Editing a nanobody against a DUF4440 protein

The nanobody covers a surface built from helices, strands and loops on a DUF4440 domain-containing protein from Phyllobacteriaceae. Aromatic and aliphatic side chains share this surface with polar and charged ones. All structures and outcomes here are computed, with each predicted complex judged at its interface, and nothing is measured.

The target sequence is MRKETMSGFSEFMKIREAAAEAFTRGKTGEVVALSTSQEPASFFGPDGNILRGAAGVRSAYDEGGSQFGAGGDSRFEIVHAAEGGDIAYWAGVQEAVVEIGGRRVAMSLRVTELFRRENGEWKLVHRHADALRTDE

The starting nanobody is EVQLVESGGGLVQPGGSLRLSCVGSGRVIRINTVGWYRQAPGQEPEFLARIITFAGTEYADSVKGRFTISRDLAKSTVYLQMDYLKPEDTAVYYCNALNPKRGEDAWGQGTQVTVSS

Predicted complex (target, then binder):
């Protein structure tokens, strides 16, 4: 195994969170780089749609984030995360703001993401995100 | 060039429902931010709702709870379901697609909705 070492998922999640911050600011290169190029892959988005396929999901991240202006932000609040062998996940809440269409759009999303270790690196293979509802 | 076509408008009684459709190219409907606006005579255009692929949906307070935006990618269509319609909902309704970094901002031609008894 690379030197890695096998306990790198917590360190990887810092990279994943930085990629999300960049994405909300219209800079998509980091999230595209960590998205898998191998099947299967999927994305269940907060718009209520499902995207299937590694190439289609990568293209959606690149084109979708390119719509955002530079003033966005994102933070993960991890409820739990775990790693076992070549699979890892986190589940939690993402608080984010994007700039689009002359408006700032704030959101709180319930998120679960699955990762597969590919050639020694964690790659995003599935993201499920939807709106966090508050009963207040 | 991005082209959007609205349909589904018409005359409806107060309390009734309509579903508006906005048809565009598959890529525009899948990726671009798509939304609905309306304009009554003599008034400024009003934002109603939009779908943002990675951020979800956004609604104006004036229609929250009564209007629902949704997308059908197989039909390259964005819908606005309008329930519990009121006379003040009378307007021309427009769909709009935004992707300023790719120069793909576009408006449809509009569809008239009239709520009257």
């Amino acid at each position: 195994m690379r030197k890695e070492t096998m306990s790198g998922f917590s360190e990887f999640m810092k990279i994943r969170e930085a990629a999300a911050e960049a994405f909300t600011r219209g800079k998509t290169g980091e999230v595209v780089a960590l998205s898998t190029s191998q099947e299967p892959a999927s994305f269940f988005g907060p718009d209520g749609n499902i995207l299937r396929g590694a190439a289609g999901v990568r293209s959606a991240y690149d084109e979708g984030g390119s719509q955002f202006g530079a003033g966005g932000d994102s933070r993960f609040e991890i409820v739990h995360a775990a790693e076992g062998g070549d699979i890892a996940y986190w589940a939690g809440v993402q608080e984010a703001v994007v700039e689009i269409g002359g408006r700032r759009v704030a959101m709180s999303l319930r998120v679960t993401e699955l990762f597969r270790r590919e050639n020694g690196e964690w790659k995003l293979v599935h993201r499920h995100a939807d709106a966090l509802r508050t009963d207040e | 060039e991005v082209q959007l076509v609205e349909s589904g408008g018409g005359l409806v009684q107060p309390g009734g429902s309509l579903r508006l459709s906005c048809v565009g190219s598959g890529r525009v409907i899948r990726i671009n931010t798509v939304g609905w606006y309306r304009q009554a005579p003599g008034q400024e255009p009003e934002f109603l709702a939009r779908i943002i692929t990675f951020a979800g949906t956004e609604y104006a307070d004036s229609v929250k709870g009564r209007f629902t935006i949704s997308r059908d990618l197989a039909k390259s269509t964005v819908y606005l379901q309008m329930d519990y319609l009121k006379p003040e909902d009378t307007a021309v309704y427009y769909c709009n697609a935004l992707n300023p970094k790719r120069g793909e901002d576009a408006w449809g031609q509009g569809t008239q909705v009239t709520v009257s008894s």

Numbering is sequential along each chain, without an antibody scheme. Initially, binder F54 in CDR2 lies against target F23, F43, A60, Y61 and G64, while CDR1 meets target E63 and Q67. Each step edits the parent, the best nanobody so far.

Step 1 changes T to K at position 53 and F to I at 54, and ranks worse. The lysine forms a salt bridge with target E63 and the isoleucine keeps the phenylalanine's partners. But the pose shifts, and binder R27 loses its own bridge to E63, so the new pairing may only replace an old one.

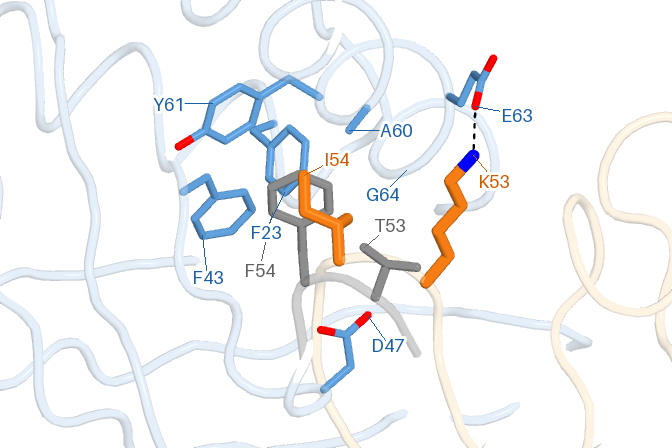
Binder T to K at 53 and F to I at 54, old side chains gray and new orange, with target residues including F43 and E63 in blue. In every panel, a dashed line is a polar contact in that particular model; the text follows the consensus of the predictions, so the two can differ.

Step 2, I to V at position 31 and G to R at 56, ranks about the same. The valine still touches target A60 and E63 but loses a backbone hydrogen bond to Q67. The arginine reaches target V105 and A106, gains perhaps offset by the like charge of nearby target R103.

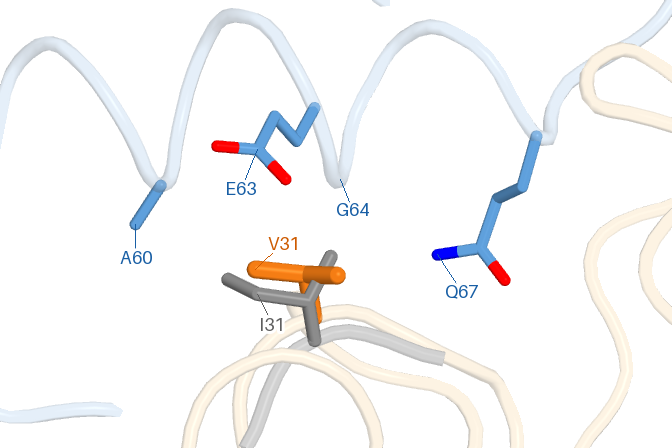
Binder I to V at 31, with target A60, E63 and Q67.

Step 3 combines T to N at position 53, G to I at 56, N to Y at 99 and K to N at 101, and is predicted to destabilize the complex. The isoleucine meets target M107, but in CDR3 the tyrosine finds no steady partner, and replacing the lysine removes a hydrogen bond to the target's G26 backbone.

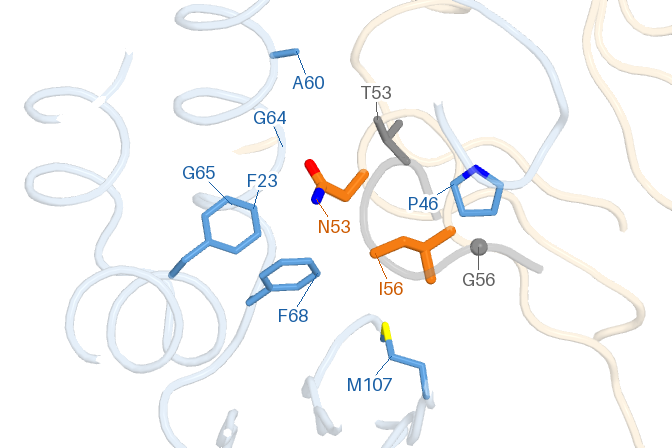
Binder T to N at 53 and G to I at 56, with target G64 and M107.

With T to N at position 53 and F to Y at 54, step 4 ranks worse. The tyrosine picks up target L51 but leaves F23, Y61 and G64. Its hydroxyl may suit this largely nonpolar patch poorly.

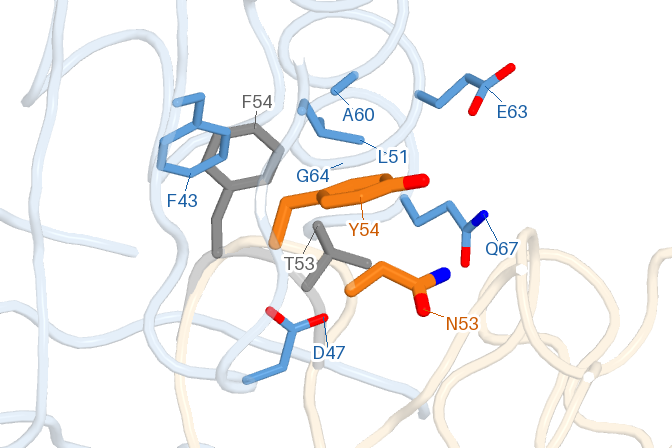
Binder T to N at 53 and F to Y at 54, with target F43, L51 and A60.

Step 5 changes F to D at position 54 and G to F at 56, and is far less likely to bind, by the model. No reliable pose emerges, so contacts cannot be read. Placing a charge against hydrophobic side chains is a plausible cost.

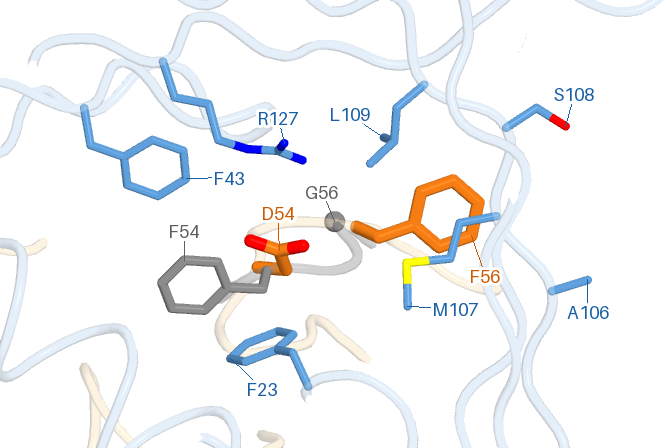
Binder F to D at 54 and G to F at 56, with target F23, F43 and M107.

Step 6, I to V at position 31 and N to I at 32, leaves the ranking about level. The valine again retains target A60 and E63. The asparagine only grazed target Q67, so there is probably little to lose there.

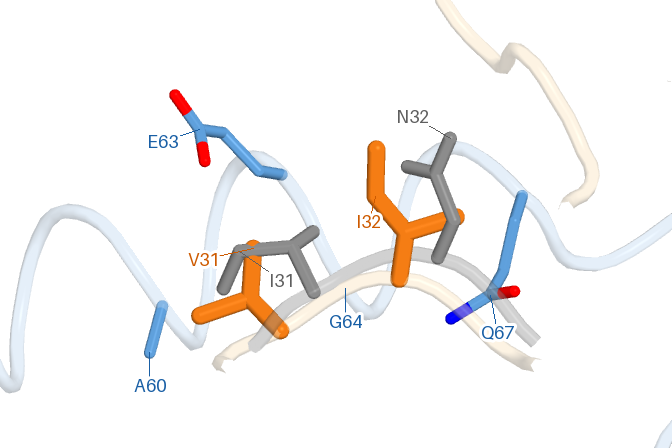
Binder I to V at 31 and N to I at 32, with target E63 and Q67.

Step 7 changes E to D at position 58 and P to G at 100, and ranks better. The shorter acid preserves the salt bridge to target R103 and adds contact with V105, while binder T53 settles against target G64. The glycine only skims the target. Neither edit can be credited alone, and both enter the parent.

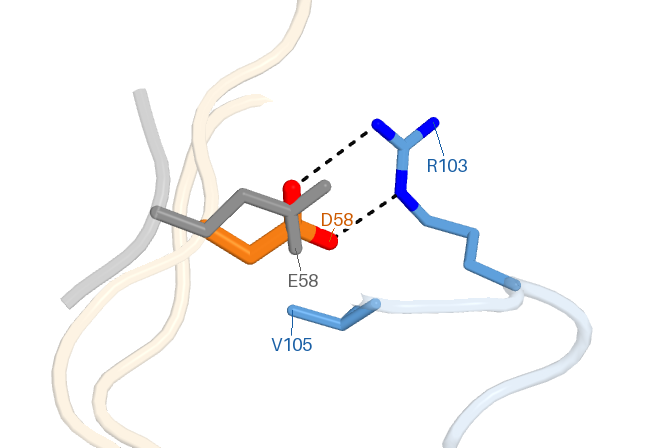
Binder E to D at 58, with target R103 and V105.

In step 8, I to F at position 52 and F to V at 54 make little difference to the ranking. Position 52 gives up target F68, and position 54 gives up target A60 and Y61. The contacts do not explain why this is tolerated.

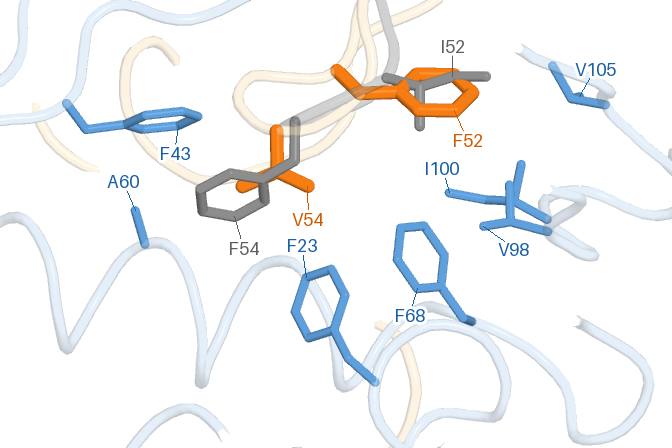
Binder I to F at 52 and F to V at 54, with target F43, I100 and V105.

Step 9, D to Y at position 58 and G to R at 100, is predicted to destabilize the complex. The tyrosine still touches target V105 but cannot form a salt bridge with target R103, which also loses contact with binder F47. This suggests the acid matters.

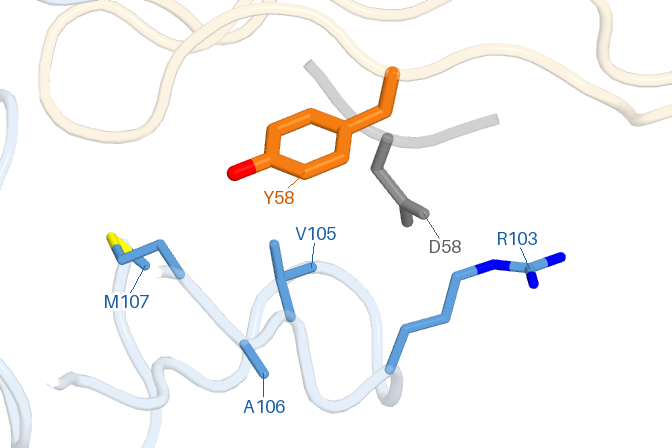
Binder D to Y at 58, with target R103 and V105.

Step 10 changes I to T at position 31 and F to L at 54, and is predicted to stabilize the complex. The threonine offers a hydroxyl that isoleucine lacks and hydrogen bonds to target E63. The leucine lets go of target F23 but keeps F43, A60 and Y61. Both edits carry forward.

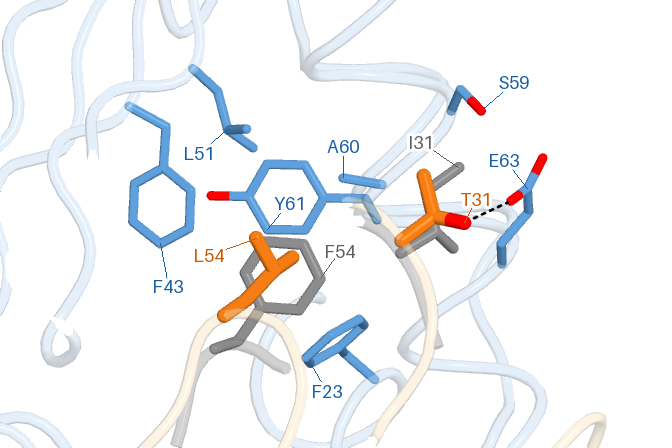
Binder I to T at 31 and F to L at 54, with target F43, Y61 and E63.

Step 11 brings T to V at position 53, L to I at 54, D to E at 58 and R to A at 102, and ranks far worse. The edited residues keep their partners, so the cost may lie elsewhere: binder T31 and Y59 lose hydrogen bonds to target E63 and R103 respectively, and binder R30 leaves target L51.

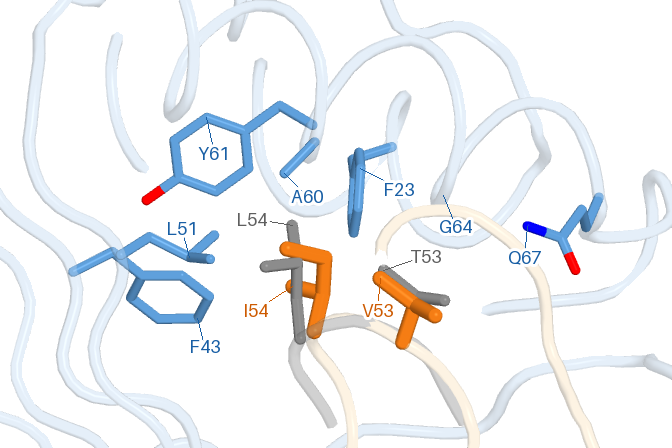
Binder T to V at 53 and L to I at 54, with target F43, Y61 and G64.

After L to V at position 54 and G to L at 100, step 12 is less likely to bind, by the model. The shorter valine trades target Y61 for F23, and the new leucine leans on target Q67. Lost reach might contribute, although valine was tolerated alongside different neighbors in step 8.

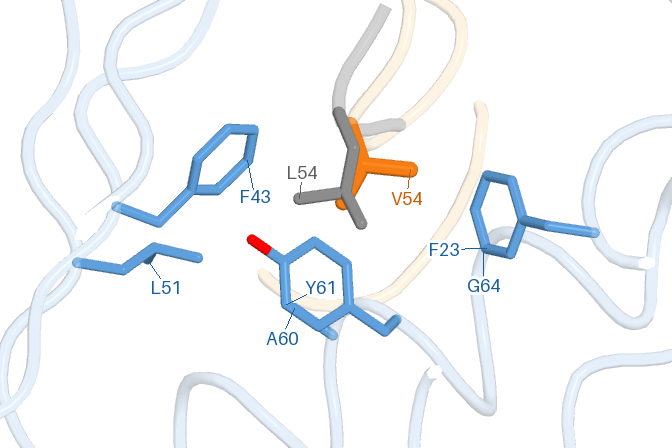
Binder L to V at 54, with target F23, F43 and Y61.

Step 13, A to M at position 55 and G to L at 56, ranks worse. These larger CDR2 side chains add packing with target F68, P46, L109 and A131, while binder L73 loses a backbone hydrogen bond to target N49. The combined bulk may disturb how the framework sits.

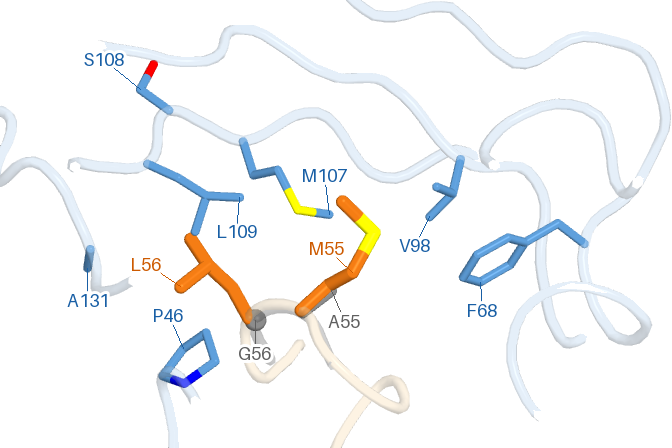
Binder A to M at 55 and G to L at 56, with target F68, M107 and L109.

Step 14 changes A to I at position 55 and N to L at 99, and ranks roughly level with the parent. The isoleucine extends beyond target M107 to F68 and V98, while position 99 still only brushes target Q67. The extra packing brings no evident net benefit.

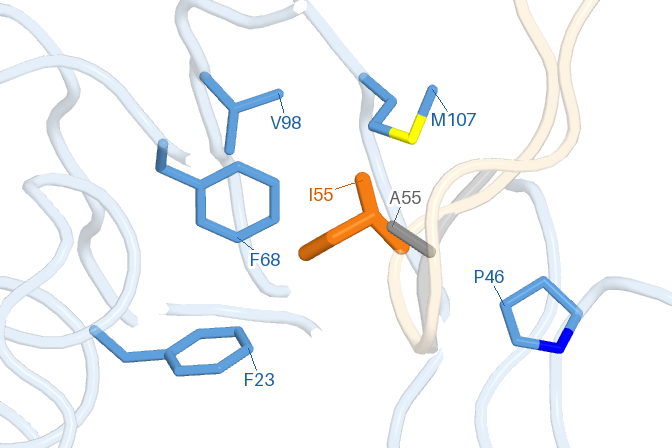
Binder A to I at 55, with target F68, V98 and M107.

Step 15 pairs A to I at position 55 with R to S at 102, leaving predicted stability about unchanged. The isoleucine adds target F23 and F68, and position 102 has no steady partner before or after. Binder T31 loses its hydrogen bond to target E63, possibly offsetting gains here and in CDR3.

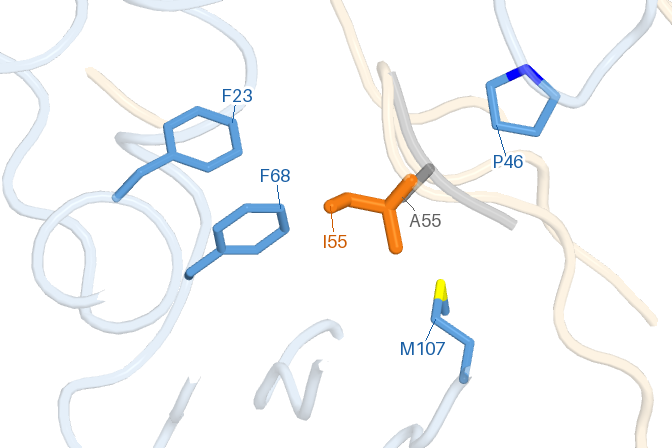
Binder A to I at 55, with target F23, F68 and M107.

Step 16 makes the edits N to H at position 32, I to F at 52, L to M at 54 and R to K at 102, and ranks worse. The phenylalanine exchanges target F68 for V98 and M107, and the methionine adds target F23. These contacts leave the decline unexplained.

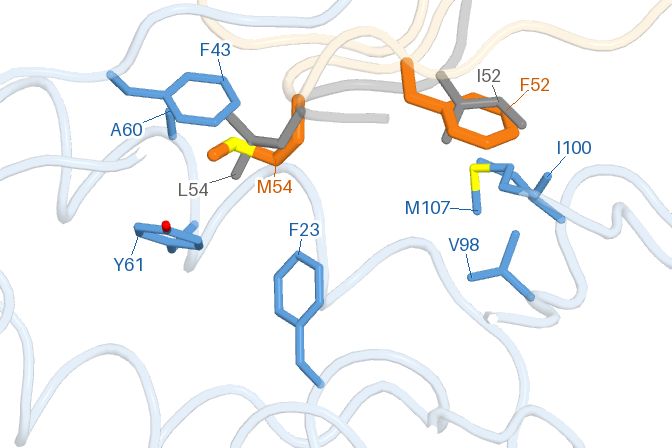
Binder I to F at 52 and L to M at 54, with target F23, V98 and M107.

Step 17 combines T to S at position 33, V to I at 34, T to V at 53 and G to T at 56, and ranks better. The serine preserves hydrogen bonding to target Q67, the valine stays against target G64, and the isoleucine makes no steady contact. The new threonine rests on target M107, which glycine only grazed. Binder R50 now meets target I100 and is no longer close to target R103, perhaps easing repulsion. All four edits are kept, and their separate effects are unknown.

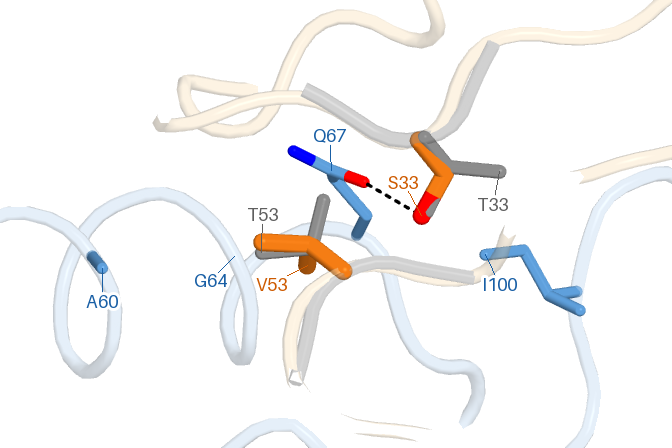
Binder T to S at 33 and T to V at 53, with target G64, Q67 and I100.

The best design carries the edits of steps 7, 10 and 17. It ranks far better than the start and has a confidently predicted interface. Its sequence is EVQLVESGGGLVQPGGSLRLSCVGSGRVIRTNSIGWYRQAPGQEPEFLARIIVLATTDYADSVKGRFTISRDLAKSTVYLQMDYLKPEDTAVYYCNALNGKRGEDAWGQGTQVTVSS

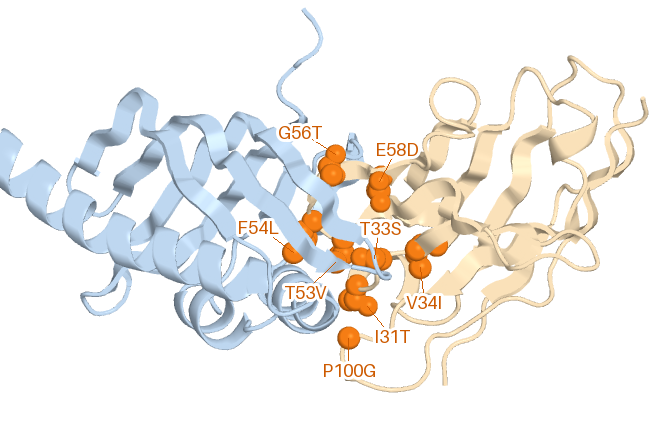
The whole final complex, target pale blue and binder pale orange, with side chains that differ from the start as orange spheres.

Because edits always come in groups, preferences at single positions are inferences. The predictions favor a hydrophobic center in CDR2, with binder I52 against target F68, I100 and V105, and binder L54 against target F43, A60 and Y61. Modest side chains suit the neighboring positions, with binder V53 on target G64 and binder A55 and T56 on target M107.

Around this center they favor matched polar partners: small hydroxyl residues at binder positions 31 and 33 for target E63 and Q67, and aspartate at binder position 58 for target R103. The best design also retains salt bridges from binder R27 and R71 to target E63 and D47. The predictions argue against charge or a hydroxyl at binder position 54, lysine or asparagine at 53, losing the acid at 58, and enlarging 55 and 56 together with bulky residues, especially where added packing costs existing hydrogen bonds.